User: What is the target, and where does the binder sit on it?

Reply: It is a bacterial acylphosphatase, a small enzyme that hydrolyzes acyl phosphates. The binder, a nanobody, sits on an arginine-rich patch of loops, strands and a helix. All structures and outcomes here are computed, and no binding has been measured.

User: Here is the target: MIAKHLILSGRVQGVGFRDWMVTRARRLALAGWVRNRADGTLEALVAGDAPAVEELLRACRRGPPLADVTDIVETFAEPPAEPGFVKRATG

And the starting nanobody, numbered sequentially rather than by an antibody scheme: QVQLQESGGGLVQAGGSLRLSCAASGSTLSLYNVGWYRQAPGKQRELVAVILKGGPLYADSVKGRFTISRDNAKNTVYLQMDSLRPEDTAVYYCNADDNGRYGEDYWGQGTQVTVSS

A model of the two together, with the target as the first chain:
């Protein structure tokens, strides 16, 4: 099992990305969260089975229809304390 | 907290027009990414139009027929819907996305649009 911290750049806010990611992450049985950042990026913590995490990362490169993802920065992370995948308030 | 109220829905024949309004209270809509979503029975909710920093964006299914606009003096966002088709039938929801600030995004209760042939 792995955990990844993600920062997505591009047109990623205001286009339904957070709800899109919650739906997909829950289908893949992943834990974590997603939130908007004040700098215009989208931040997520994604944890679970390694193939499922990689599938979510692959899907995030396209995102929902009106998104335009220009970069994803991924780093190793500690897994979340709580089960499930949720939206969080922006920092 | 922001409260959103949609209005302007109704029954219209194919080829007709409607203008939806999303009036806000509790905060200024210009601080948010404001969009219109729709949900037909048995289908997933879809984004049809949004006003972002770089301007309006539209789903391919409505491009050229729908126009989103903002009136900051009235704290209201509009969706002008022209050349309506039966497949546009749905409940339309206004959404204000917090644009990277504290808080969750906000939704109205929705307004029904029904397009008959």
């Amino acid at each position: 099992m792995i955990a990844k911290h993600l920062i997505l750049s591009g047109r990623v806010q205001g286009v339904g990305f957070r709800d899109w990611m919650v739906t997909r992450a829950r289908r893949l049985a992943l834990a974590g969260w997603v939130r908007n950042r004040a700098d215009g990026t989208l931040e997520a913590l994604v944890a679970g089975d390694a193939p499922a995490v990689e599938e979510l990362l692959r899907a995030c490169r396209r995102g929902p229809p009106l998104a335009d993802v220009t970069d994803i920065v991924e780093t190793f992370a500690e897994p979340p304390a709580e089960p499930g995948f949720v939206k969080r308030a922006t920092g | 907290q922001v409260q959103l109220q949609e209005s302007g829905g109704g029954l219209v024949q194919a080829g007709g027009s409607l203008r939806l309004s999303c009036a806000a209270s509790g905060s200024t809509l210009s601080l948010y990414n404001v969009g219109w979503y729709r949900q037909a029975p048995g289908k997933q909710r879809e984004l049809v139009a949004v006003i972002l920093k770089g301007g309006p964006l539209y789903a391919d299914s409505v491009k050229g027929r729908f126009t989103i606009s903002r009136d900051n003096a009235k704290n209201t966002v509009y969706l002008q819907m022209d050349s309506l088709r039966p497949e546009d039938t749905a409940v339309y929801y206004c959404n204000a996305d917090d644009n990277g600030r504290y808080g969750e995004d906000y939704w109205g209760q929705g307004t029904q649009v029904t397009v008959s042939s």

What holds them together?

Reply: The binder's Asn33, Leu52 and Asp97 meet target Gly14. Its Leu52 and Leu57 rest against Arg11, and framework Leu47 against Val15 and Leu66. In CDR3, Asp97 and Asp105 form salt bridges with target Arg18, and Asp105 also pairs with Lys87.

User: What happens with glycine 103 to asparagine, in CDR3?

Reply: Gly103 only grazes target Ala89 and Thr90. Predicted affinity is higher, and this candidate becomes the baseline. Asn103 lies against target Arg35, Asn36, Ala89 and Thr90. Its side chain hydrogen-bonds to Thr90 and the Asn36 backbone, and its own backbone to Arg18 and Thr90. A small amide probably suits this polar niche because it both donates and accepts hydrogen bonds.

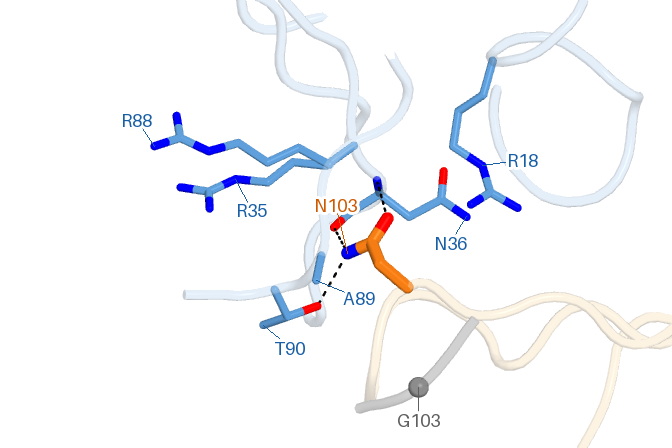
Glycine 103 (gray) to asparagine (orange), with target residues including Arg18, Asn36 and Thr90 in blue. Here and below, any dashes link polar atoms that lie close in one sampled model; the text follows the consensus of the predictions, so the two can differ.

User: And leucine 57 to phenylalanine, in CDR2?

Reply: Leu57 leans on target Arg11. The candidate ranks far lower, so leucine stays. No reliable binding pose emerges; the ring may be too bulky here.

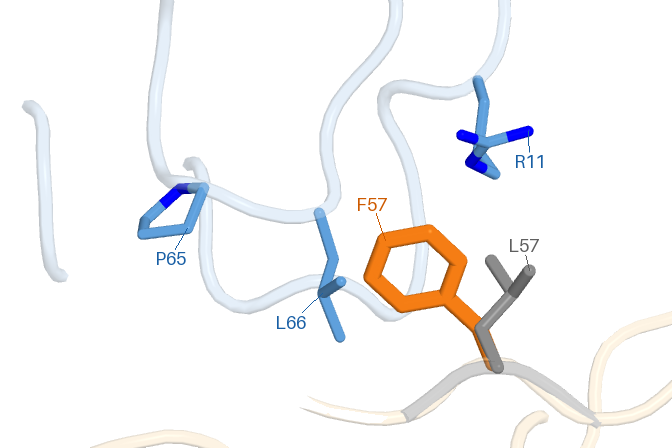
Leucine 57 to phenylalanine, with target Arg11, Pro65 and Leu66.

User: What about valine 50 to isoleucine with tyrosine 58 to leucine?

Reply: Both CDR2 residues brush target Leu66, and Val50 also Gly14. Predicted affinity is much lower, and both substitutions are dropped. The pose becomes uncertain, which such faint contacts do not explain.

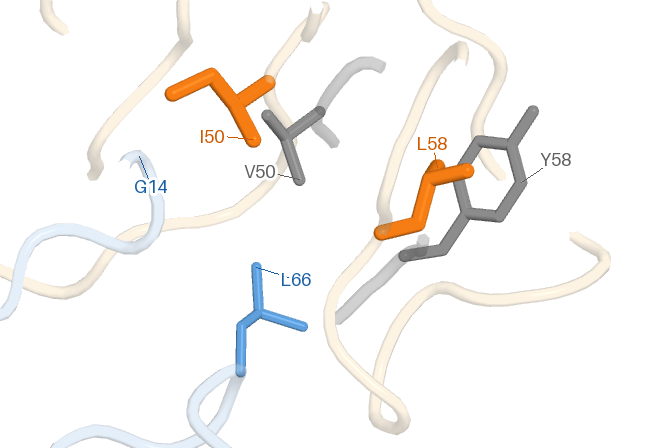
Valine 50 to isoleucine and tyrosine 58 to leucine, with target Gly14 and Leu66.

User: Aspartate 97 to tyrosine, together with glycine 100 to proline?

Reply: In the baseline, Asp97 pairs with target Arg18 and hydrogen-bonds to Asn36, while the Gly100 backbone bonds to Thr90. This pair ranks far lower and is discarded. It finds no dependable pose. Tyrosine removes a charge and proline constrains the loop, so either could be responsible.

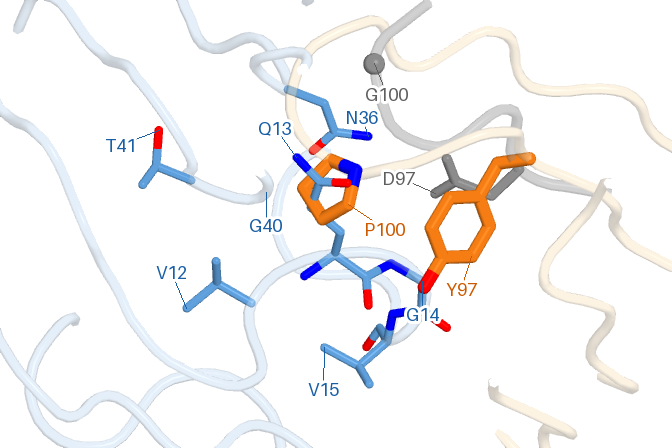
Aspartate 97 to tyrosine and glycine 100 to proline, with target Gly14, Val15 and Asn36.

User: How does leucine 52 to aspartate fare?

Reply: Leu52, in CDR2, covers target Arg11 and Gly14. Predicted affinity is far lower, so the baseline stands. The model cannot place this binder with confidence. Although arginine is positive, the spot may need leucine's nonpolar shape more than an opposite charge.

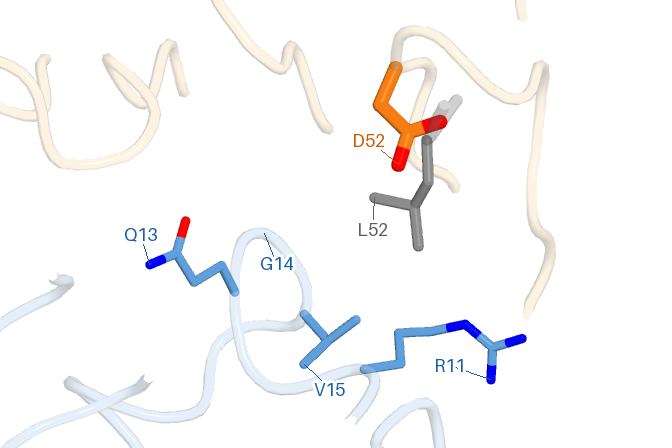
Leucine 52 to aspartate, with target Arg11 and Gly14.

User: Take arginine 101 to lysine with aspartate 105 to threonine.

Reply: Arg101 hardly reaches target Thr90. Asp105 bridges to Arg18 and Lys87, though it lies near the like-charged Asp19. The candidate ranks much lower and is set aside. Its pose is unresolved. Losing two salt bridges is a plausible cause, but the lysine may contribute.

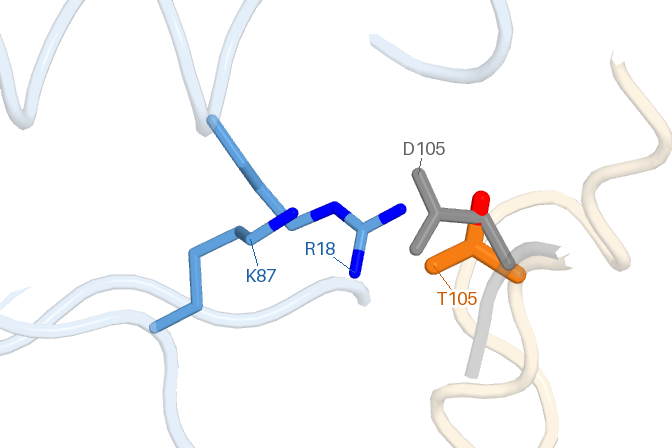
Aspartate 105 to threonine, with target Arg18 and Lys87.

User: And arginine 101 to leucine alone?

Reply: Again, the arginine only skims target Thr90. Predicted affinity is far lower, so Arg101 remains. No trustworthy pose appears, and the contacts do not say why.

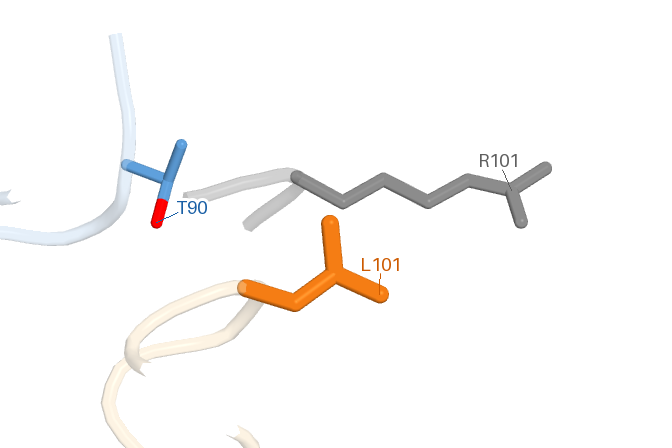
Arginine 101 to leucine, with target Thr90.

User: What of leucine 52 to isoleucine plus asparagine 103 to phenylalanine?

Reply: Leu52 touches target Arg11 and Gly14, and Asn103 bonds to Arg18, Asn36 and Thr90. Together the substitutions rank far lower, and neither is kept. Ile52 retains only Arg11, while Phe103 just brushes Thr90. The lost hydrogen bonds probably matter, though both positions give up contacts.

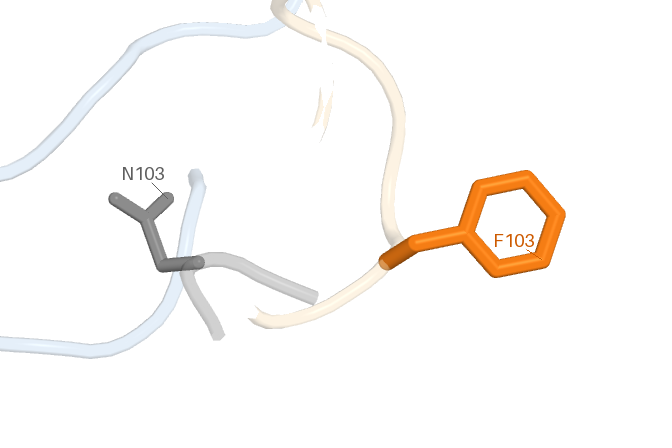
Asparagine 103 to phenylalanine, with no target residue near enough to draw.

User: Asparagine 99 to valine with asparagine 103 to aspartate?

Reply: Asn99 lightly touches target Gln13, Arg37 and Ala38, while Asn103 fills its polar niche. Predicted affinity is lower, leaving the baseline unchanged. Val99 is just as peripheral. Asp103 gains a salt bridge to target Arg18 and keeps the Asn36 backbone bond, but both it and binder Gly100 lose their bonds to Thr90. The new charge may not repay those losses, though valine's share is unknown.

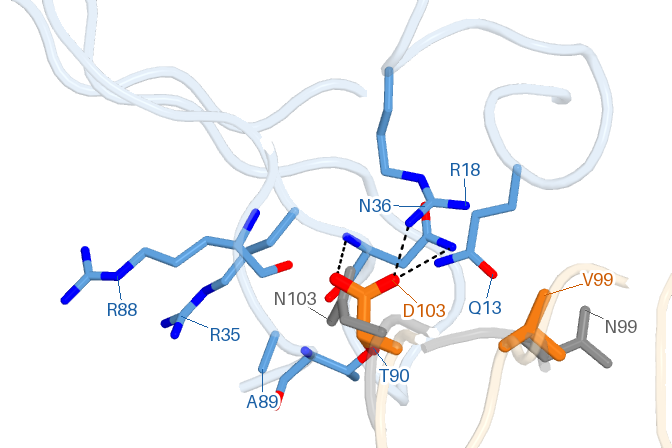
Asparagine 99 to valine and asparagine 103 to aspartate, with target Gln13, Arg18, Asn36 and Thr90.

User: What does glycine 100 to aspartate do?

Reply: Gly100 bonds through its backbone to target Thr90. The candidate ranks far lower, and glycine stays. Asp100 makes no lasting contact, and binder Asn103 loses its backbone bond to Thr90. The loop may need a conformation that glycine adopts most easily.

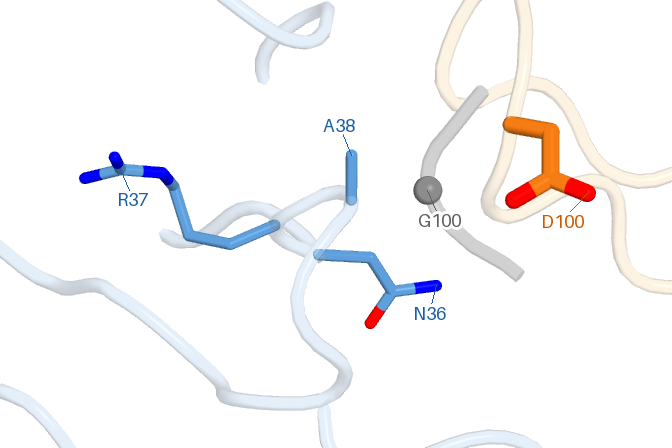
Glycine 100 to aspartate, with target Asn36, Arg37 and Ala38.

User: Consider leucine 52 to serine with asparagine 103 to tyrosine.

Reply: Leu52 supplies packing against target Arg11 and Gly14, and Asn103 the bonds around Asn36 and Thr90. With both replaced, predicted affinity is much lower, so neither substitution carries forward. There is no credible pose. Serine may be too small, tyrosine too large, or both.

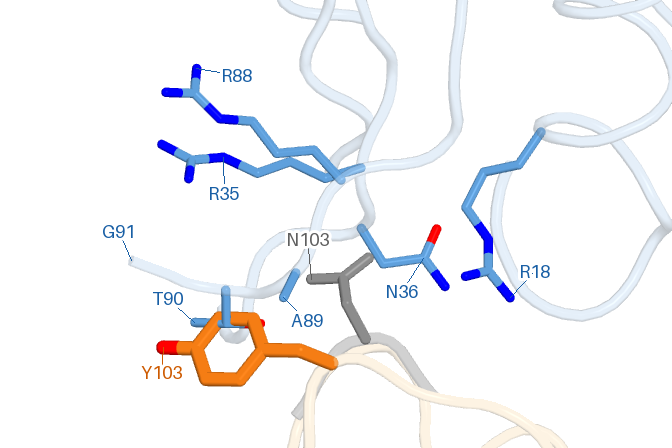
Asparagine 103 to tyrosine, with target Arg18, Asn36 and Thr90.

User: Aspartate 97 to glutamine with asparagine 103 to leucine?

Reply: Both original residues engage target Arg18 and Asn36. This candidate ranks far below the baseline and is dropped. Its placement is uncertain. Glutamine cannot form the salt bridge and leucine's side chain cannot hydrogen-bond, so either may hurt.

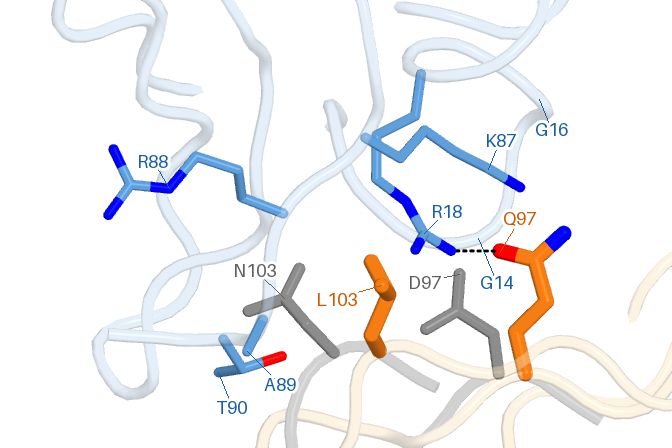
Aspartate 97 to glutamine and asparagine 103 to leucine, with target Gly14, Arg18 and Thr90.

User: How about leucine 57 to proline with aspartate 97 to glutamate?

Reply: Leu57 contacts target Arg11, and Asp97 holds Arg18 and Asn36. Predicted affinity is higher, and both substitutions enter the baseline. Pro57 touches target Leu66 as well as Arg11. Glu97 keeps aspartate's bonds, packs against Gly14 and Arg18, and bonds to the Gly14 backbone. Binder Asp98 gains a backbone bond to Asn36, although Leu52 loses Gly14 and Asn103 loses its backbone bond to Thr90. The longer acid and the compact ring could each help; their effects cannot be separated.

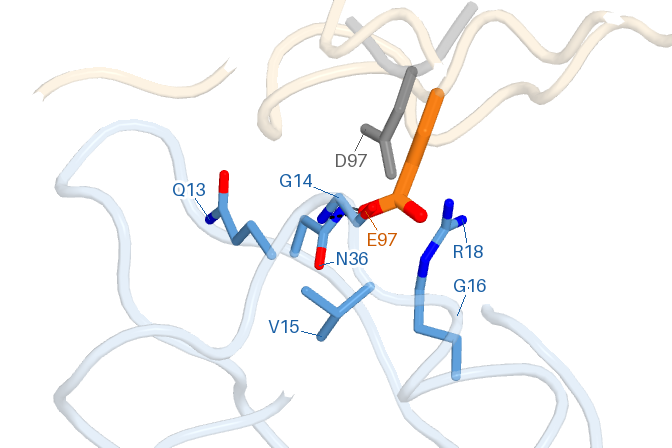
Aspartate 97 to glutamate, with target Gly14, Arg18 and Asn36.

User: And tyrosine 102 to threonine?

Reply: Tyr102 makes only glancing contact with target Ala89 and Thr90. The candidate ranks higher and becomes the baseline. Thr102 forms a backbone-to-backbone hydrogen bond with Thr90, and binder Glu97 adds a bond to the target's Gly16 backbone. The smaller residue probably lets CDR3 settle more closely.

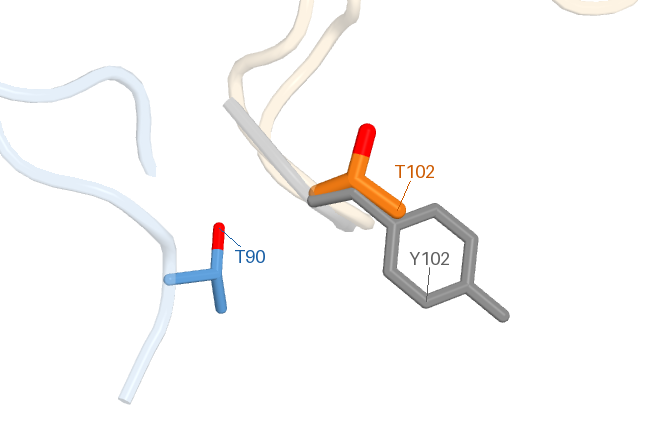
Tyrosine 102 to threonine, with target Thr90.

User: What happens with glycine 100 to glutamine?

Reply: Gly100 still bonds to target Thr90. Predicted affinity is far lower, so glycine is retained. Gln100 rests on target Ala38 instead. Binder Asn103 gains a bond to Arg18, but Glu97 loses its Gly14 packing and Gly16 bond, Asp98 loses Asn36, and Asp105 nears the negative Asp19. As with aspartate, a side chain here seems to disturb the loop.

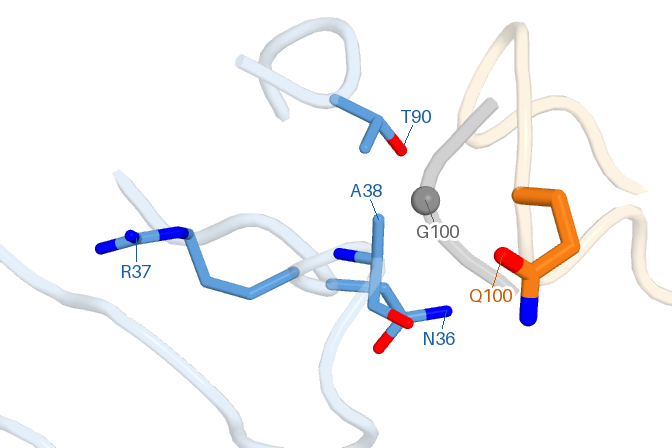
Glycine 100 to glutamine, with target Asn36, Ala38 and Thr90.

User: And asparagine 103 to glutamate?

Reply: Asn103 bonds to target Arg18, Asn36 and Thr90. This candidate ranks lower, and asparagine stays. Glu103 holds no stable contact. Binder Val50 now meets target Gly14, but the Glu97 bond to Gly16 and the Thr102 bond to Thr90 disappear. The niche seems to prefer a short, neutral amide, despite the nearby arginines.

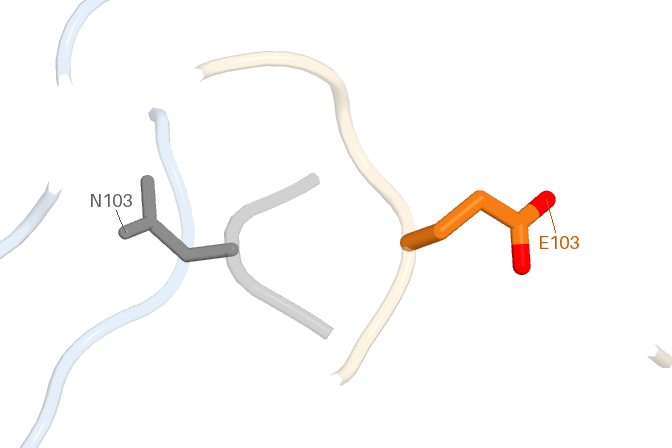
Asparagine 103 to glutamate, with no target residue within drawing range.

User: Which design is best overall?

Reply: The one carrying Pro57, Glu97, Thr102 and Asn103. It ranks far higher than the start, with a confidently predicted interface.

Its sequence is: QVQLQESGGGLVQAGGSLRLSCAASGSTLSLYNVGWYRQAPGKQRELVAVILKGGPPYADSVKGRFTISRDNAKNTVYLQMDSLRPEDTAVYYCNAEDNGRTNEDYWGQGTQVTVSS

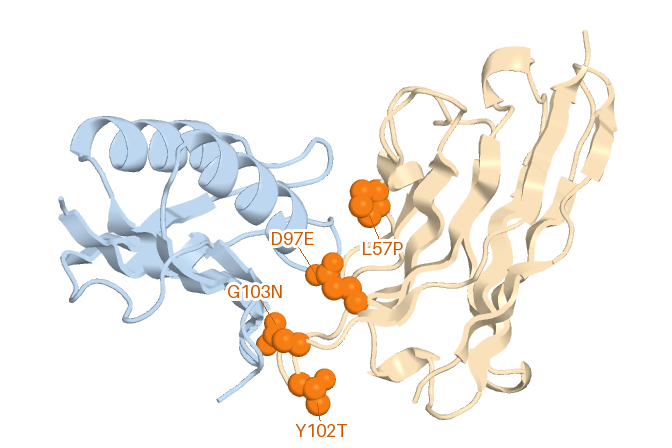
The final complex, with the target pale blue, the binder pale orange and the substituted side chains as orange spheres.

User: So what does this target want from a binder?

Reply: The predictions favor a CDR3 that combines acids with closely fitted hydrogen bonds. Binder Glu97 and Asp105 pair with target Arg18, with Glu97 also reaching the Gly14 and Gly16 backbones and Asp105 reaching Lys87. Flexible Gly100, small Thr102 and the Asn103 amide hold target Thr90, while Asn103, Glu97 and the Asp98 backbone engage Asn36. Alongside, nonpolar Leu47, Leu52 and Pro57 cover target Val15, Arg11 and Leu66, and Asn33 meets Gly14.

The predictions disfavor replacing binder Gly100 or Arg101, an aromatic ring at 57, and acids at 52 or 103. Bulky residues at 103 and neutral ones at 97 or 105 also fare poorly, though only in paired substitutions. Even on this positive surface, an added negative charge appears to be a poor trade for packing or hydrogen bonds that already fit.